A binder for this site on the glutaredoxin of Flavonifractor plautii has to cover a largely helical surface where nonpolar side chains are interspersed with hydroxyl groups and charges. Burying the former is generally favorable, while burying the latter costs hydration that new interactions must repay. All structures and binding effects described here are computational predictions and would need to be confirmed by experiment.

Target sequence: MAIKVYGSNICPGTMRFVSILTAHGIMPQFINVTGSIDHLKEFITFRDTSPLYDGMRGSGAIGFPLVQLEDGTYTRDVNTVLAGLGIDEKMEFSK

Starting minibinder, 64 residues: MSAYERLRRAIEEVEEKTKSPKGREKARAFLGFIEFLEESGVEFDEDQFDFLLQIMKEELEKNQ

Co-folded model of the target and the binder:
Amino acid sequence: MAIKVYGSNICPGTMRFVSILTAHGIMPQFINVTGSIDHLKEFITFRDTSPLYDGMRGSGAIGFPLVQLEDGTYTRDVNTVLAGLGIDEKMEFSK
Amino acid sequence: MSAYERLRRAIEEVEEKTKSPKGREKARAFLGFIEFLEESGVEFDEDQFDFLLQIMKEELEKNQ
């Protein structure tokens, strides 16, 4: 029962999040949205309607990573995910 | 040498030189992730591999 991480290998936030998980022995199922048209369609379909992307649709921002937890719920709040896994490390936005 | 081979070798060097069992475990986990990316056919250009290597080194330098 792995968490799923939707993102892209060219997205710095995706790669840092997956790398933090890896460093703490947690191997997510990485869904590389830019590597498969089916994964891209899956992500866009979710992004088109999900409240997690309210205010972002139409802006050009993509919203990676998207995390699906083991219970099937989705979040974009990577720091809450890290805390819930007992990882005392946080990602920060920077310019 | 391919970008994947360079990335793999850099992390193998960290694994060999680290004195911490936890640090070696992290390095081994990163080697597994690198193998996963390569087997999945993920394509990087050289700058993208350099970025990934930098992220992995940063995580390996953090204490637990």

The starting design meets the target through its second and third helices and the loop between them. Every replacement is made in the binder and compared with the incumbent, the best design so far.

Round 1 combines Lys26 to Pro, Phe36 to Val and Ile55 to Trp, and is predicted to be severely damaging. The pose shifts, with Val36 lying against target Val18, Thr22, Met27 and Pro28, where Phe36 touched target Phe30. Pro26 loses the lysine's contact with target Ala23, Trp55 only grazes the surface, and the binder's own Phe30 leaves target Ser19, Thr22 and Ala23. Proline may disturb the second helix, but the three effects cannot be separated.

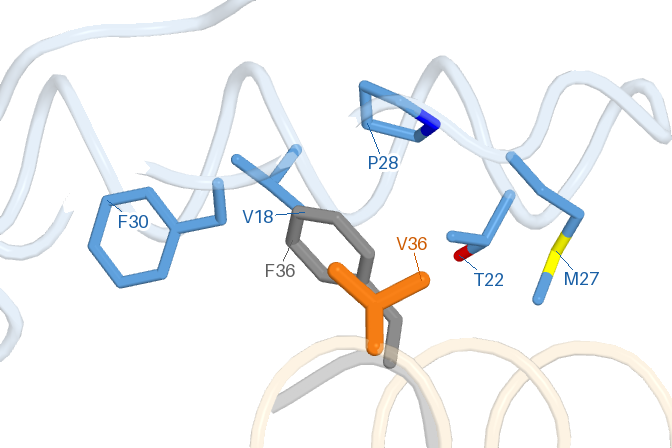
Phe36 to Val near target Val18, Thr22, Met27 and Pro28, with the old binder laid onto the new pose (old side chain gray, new orange, target residues blue). In every panel, a dashed line is a polar contact in that particular model; the description keeps to bonds found in a majority of the models.

In round 2, Leu37 to Trp underperforms badly in silico. The leucine rests against target Phe30, whereas the variant yields no reliable binding mode. The indole may be too large for this part of the second helix.

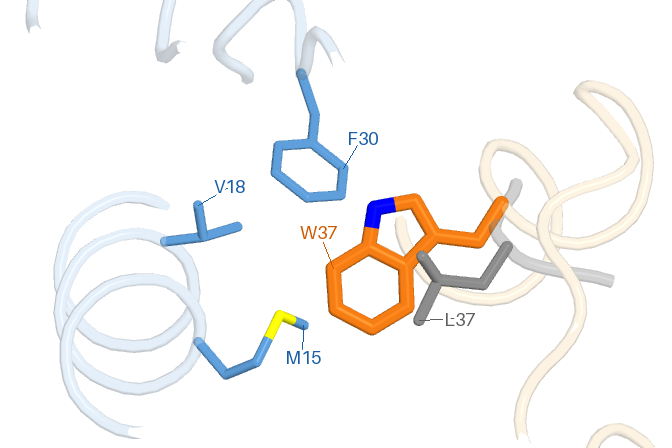
Leu37 to Trp beside target Met15, Val18 and Phe30.

Round 3, Phe30 to Tyr, is predicted to be tolerated, with no clear gain. The ring keeps its place on target Ser19, Thr22 and Ala23 and adds hydrogen bonding to Ser19, including its backbone. That bonding perhaps only repays the cost of desolvating the hydroxyl. The incumbent keeps Phe.

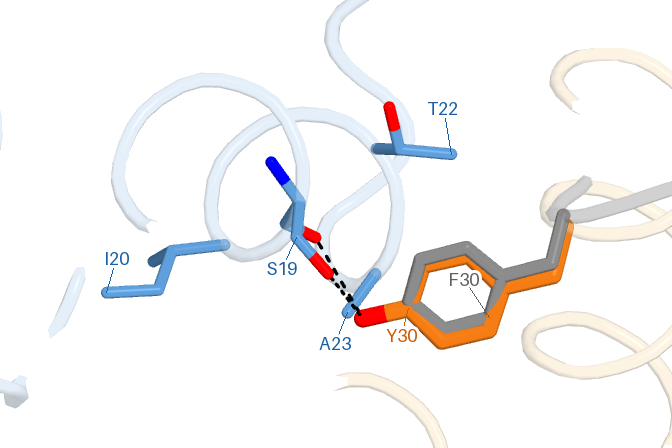
Phe30 to Tyr with target Ser19, Ile20, Thr22 and Ala23.

Round 4 introduces Lys22 to Arg, Phe51 to Glu and Ile55 to Leu, and the predicted effect is strongly negative. Position 22 has no stable partner either way, Glu51 still touches target Pro12, and Leu55 retains target Met15 and Arg16. Binder Leu37 moves from target Phe30 to Met15. These modest differences do not explain the loss.

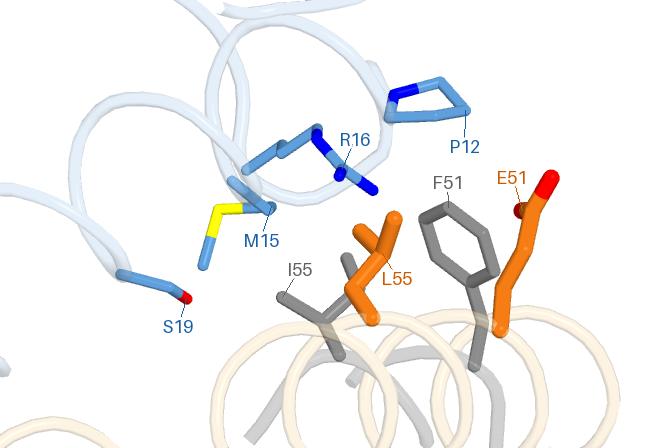
Ile55 to Leu and Phe51 to Glu near target Pro12, Met15, Arg16 and Ser19.

Round 5, with Phe51 to Ser, Glu58 to Arg and Lys62 to Leu, underperforms in silico. Ser51 no longer reaches target Pro12, Arg58 turns a salt bridge with target Arg16 into a meeting of like charges, and Leu62 gives up a salt bridge with target Glu89. Any of these changes in the third helix could contribute.

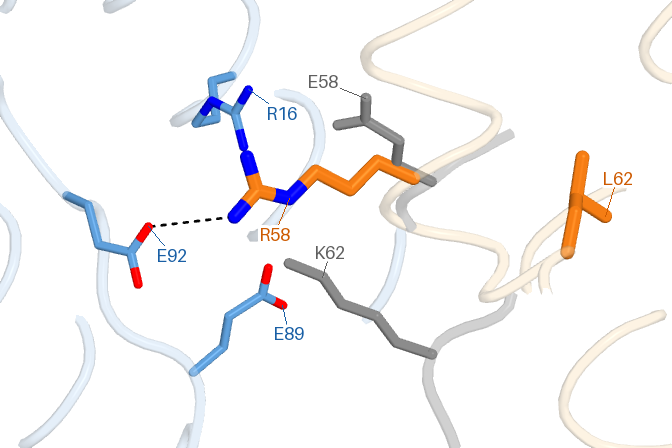
Glu58 to Arg and Lys62 to Leu with target Arg16, Glu89 and Glu92.

For Glu59 to Tyr, in round 6, the predicted effect is negative. The glutamate lies on target Ser19 and Ile20, near the like charge of target Glu89. Tyrosine removes that pairing, keeps Ile20 and hydrogen bonds to target Arg16, but leaves Ser19. Relieving the repulsion is apparently not enough, perhaps because the ring fits poorly.

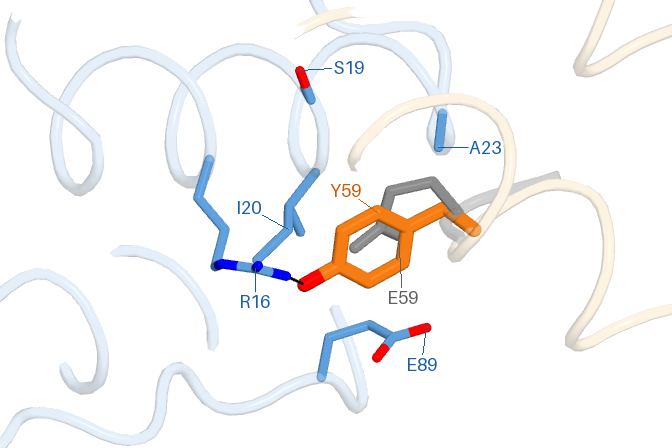
Glu59 to Tyr among target Arg16, Ser19, Ile20, Ala23 and Glu89.

Round 7 joins Phe30 to Gln, Phe51 to Gln and Met56 to Tyr, a set predicted to be highly damaging. No dependable pose emerges. The rings that covered target Pro12, Ser19, Thr22 and Ala23 become polar amides, while a bulkier residue succeeds a methionine that only brushed target Ser19. Lost nonpolar surface is a plausible cause, though no single replacement can be blamed.

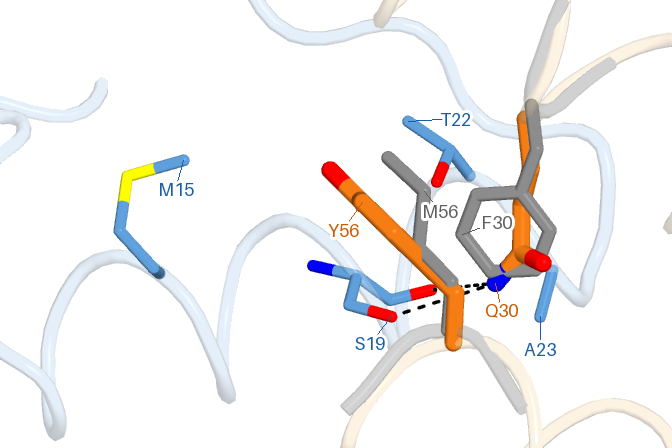
Phe30 to Gln and Met56 to Tyr near target Met15, Ser19, Thr22 and Ala23.

In round 8, Phe30 to Met has a large negative predicted effect. Methionine still reaches target Ser19 and Ala23 but loses Thr22, and a new hydrogen bond from binder Asn63 to target His24 does not compensate. Since tyrosine is tolerated here, the position seems to need a broad, flat ring in addition to hydrophobicity.

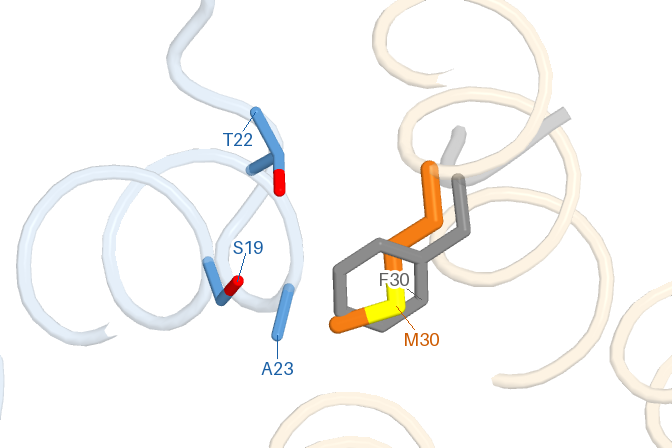
Phe30 to Met with target Ser19, Thr22 and Ala23.

Round 9, Ala29 to Asn, is predicted to be advantageous. Asparagine preserves the alanine's contact with target Thr22 and adds a hydrogen bond to that residue's backbone. Near the end of a helix, backbone carbonyls often lack partners, so a short amide probably suits this spot. Binder Phe44 also gains contact with target Met15. The Asn29 design becomes the incumbent.

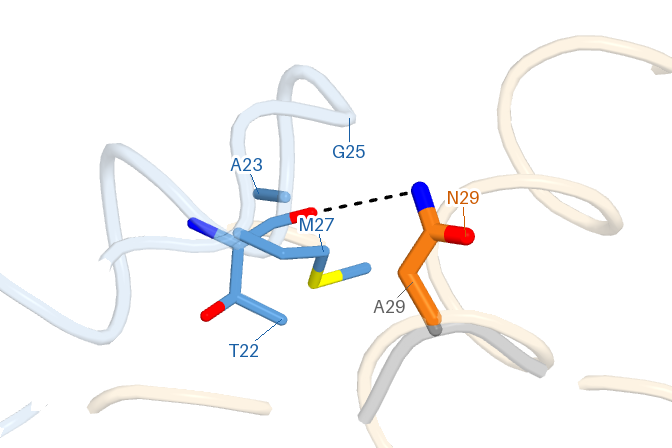
Ala29 to Asn beside target Thr22, Ala23, Gly25 and Met27.

Phe33 to Tyr, in round 10, underperforms by a wide margin in silico. The phenylalanine sits on target Met15 and Val18, whereas tyrosine touches Val18 and Thr22. Its hydroxyl finds no hydrogen bond on the target, which suggests a penalty for placing it in a nonpolar patch.

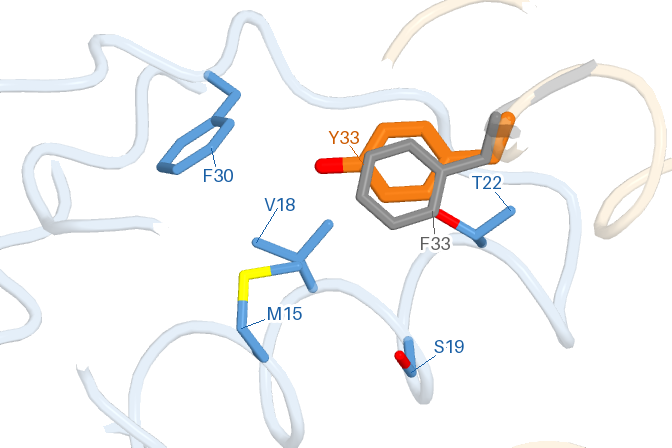
Phe33 to Tyr with target Met15, Val18, Ser19 and Thr22.

Round 11 makes Ile55 to Asp, and the predicted effect is strongly negative. Aspartate forms a salt bridge with target Arg16 and a hydrogen bond with target Ser19, but abandons target Met15, and binder Glu58 loses its own bridge to Arg16. The design appears to trade nonpolar packing for an ion pair it already had.

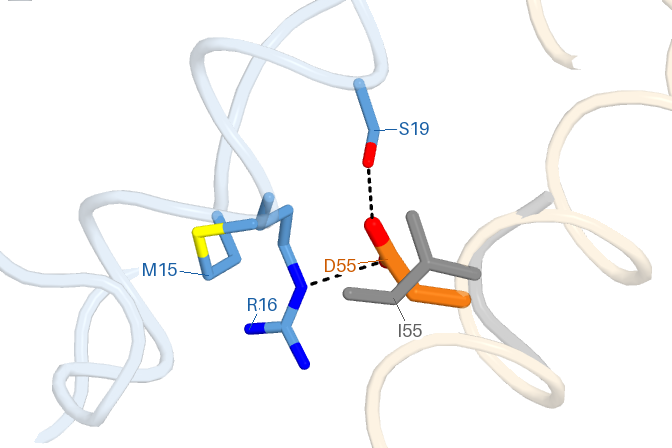
Ile55 to Asp with target Met15, Arg16 and Ser19.

In round 12, Leu52 to Tyr is predicted to be very damaging. Both side chains touch target Met15, and binder Phe33 gains contact with target Met27. The contacts alone offer no explanation, although a rigid, longer ring may crowd the space that leucine fills.

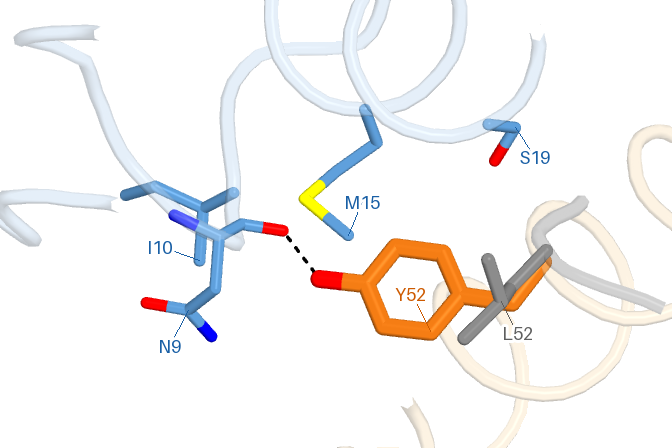
Leu52 to Tyr near target Asn9, Ile10, Met15 and Ser19.

Round 13, Asp47 to Glu, is neutral in silico. Neither acid makes lasting contact with the target, and the charge is conserved, so little change would be expected. Asp47 stays.

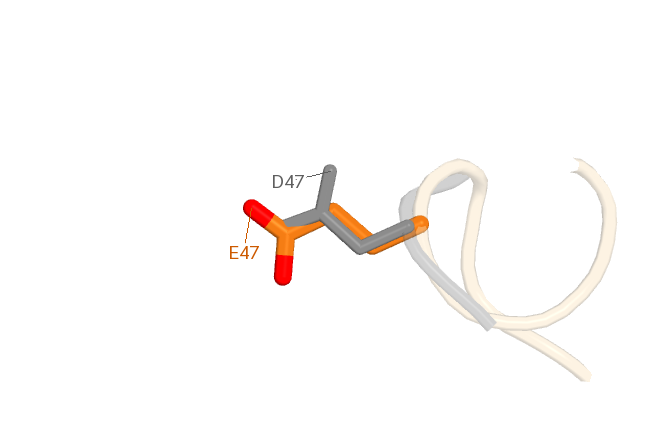
Asp47 to Glu, with no target residue close enough to be drawn.

Round 14 combines Lys17 to Glu, Phe51 to Glu and Glu59 to Ile, and outperforms the incumbent in silico. Position 17, in the first helix, remains without a steady partner, and Glu51 keeps the contact with target Pro12. Ile59 lies on target Ser19 and Ile20, where the glutamate touched Ile20 and Ala23 near the like charge of target Glu89. Binder Lys26 now hydrogen bonds to target His24, and binder Asn29 also reaches the backbone of target Ala23, while binder Phe36 and Leu37 leave target Phe30.

A compact nonpolar residue at 59 could supply the benefit, but no variant isolates it. Glu51 also appears in round 4, so its effect either depends on context or is outweighed by its companions. All three replacements join Asn29 in the new incumbent.

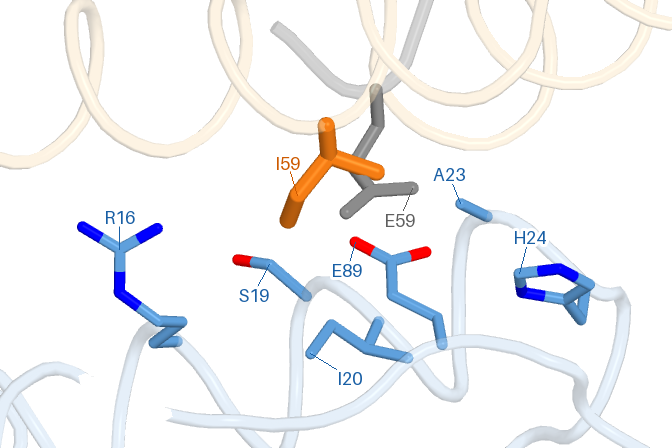
Glu59 to Ile among target Arg16, Ser19, Ile20, Ala23 and Glu89.

Round 15 applies Leu52 to Tyr to this incumbent, with a large negative predicted effect. Tyrosine keeps target Met15 and hydrogen bonds to target Ser19, but binder Phe33 loses Met15 and binder Lys26 loses its bond to target His24. Together with round 12, this suggests that the ring unsettles its neighbors, with or without a partner for its hydroxyl.

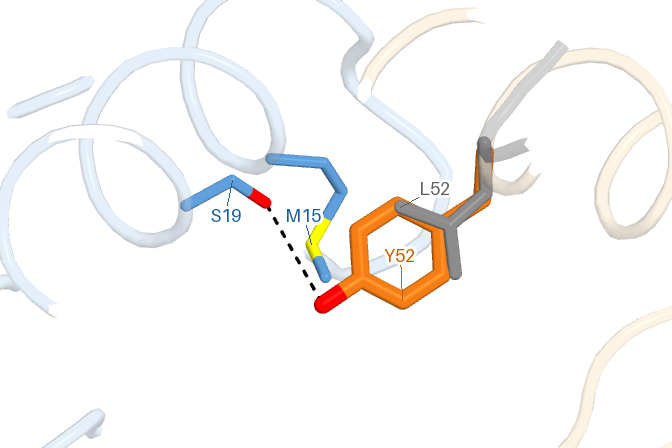
Leu52 to Tyr with target Met15 and Ser19.

In round 16, Phe33 to Tyr is predicted to be severely damaging. Here both rings touch target Met15, Val18 and Thr22, so the departure from Met15 in round 10 cannot be the whole explanation. An unsatisfied hydroxyl fits both cases.

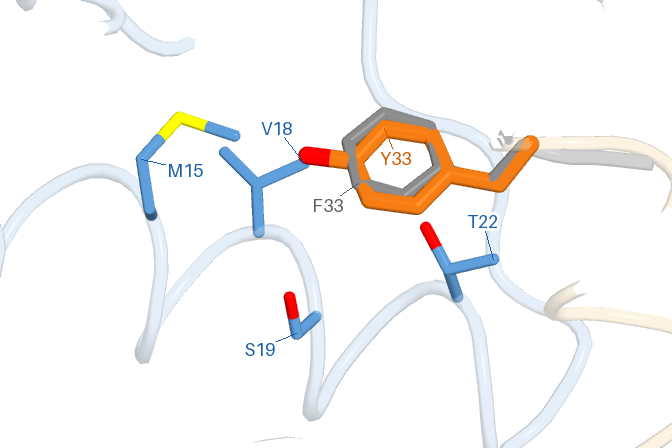
Phe33 to Tyr against target Met15, Val18, Ser19 and Thr22.

Ile55 to Asp, in round 17, underperforms in silico, by a smaller margin than in round 11. Aspartate retains the isoleucine's contact with target Arg16 and adds a salt bridge, this time without displacing that of binder Glu58. Desolvating a carboxylate here probably costs more than the ion pair returns.

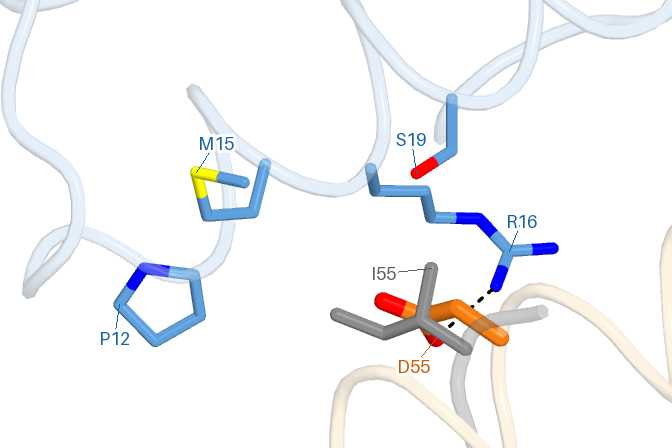
Ile55 to Asp near target Pro12, Met15, Arg16 and Ser19.

For round 18, Gln48 to Thr, the predicted effect is negative. Glutamine rests on Ile10 in a target loop, whereas threonine only skims target Asn9 and Ile10, and binder Glu51 loses target Pro12. The shorter side chain seems to lack the necessary reach.

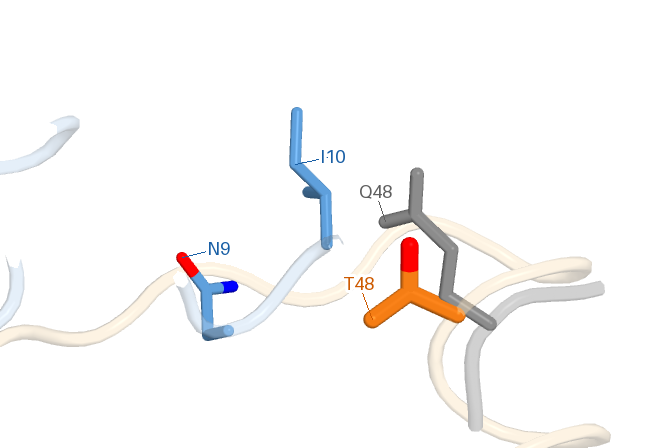
Gln48 to Thr beside target Asn9 and Ile10.

The best design overall is that of round 14, carrying Lys17 to Glu, Ala29 to Asn, Phe51 to Glu and Glu59 to Ile. It far outperforms the start in silico, and its interface is predicted with confidence.

Final sequence: MSAYERLRRAIEEVEEETKSPKGREKARNFLGFIEFLEESGVEFDEDQFDELLQIMKEILEKNQ

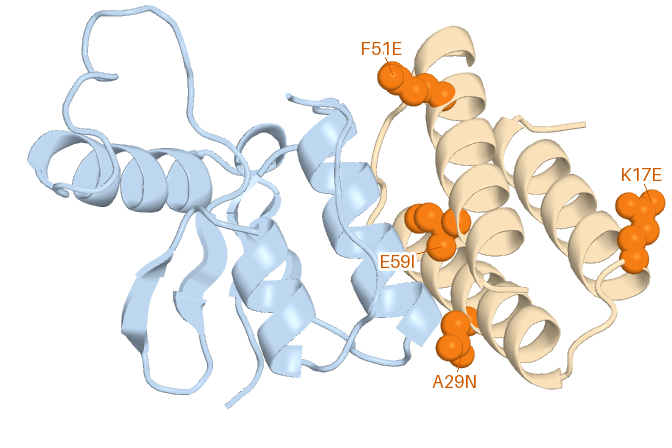
The final complex, with the target pale blue, the binder pale orange and side chains that differ from the start as orange spheres.

For this target, the predictions favor a nonpolar center with polar contacts at its rim. In the binder, the center calls for an aromatic ring at 30 over target Ser19, Thr22 and Ala23, Phe33 on target Met15 and Val18, Leu52 on target Met15, and Ile55 against target Arg16. At the rim, the models favor Asn29 bonding to the target backbone and the long side chain of Gln48 on target Ile10, while the binder loop at 42 to 44 holds target Asn9. Lys26 at target His24, Glu58 at target Arg16 and Ile59 on target Ile20 belong to the best design, but their separate contributions are untested.

The predictions argue against Tyr at binder positions 33, 52 and 59, Trp at 37, Met at 30, Thr at 48 and Asp at 55. An added hydrogen bond or salt bridge looks most useful where it leaves the existing packing intact.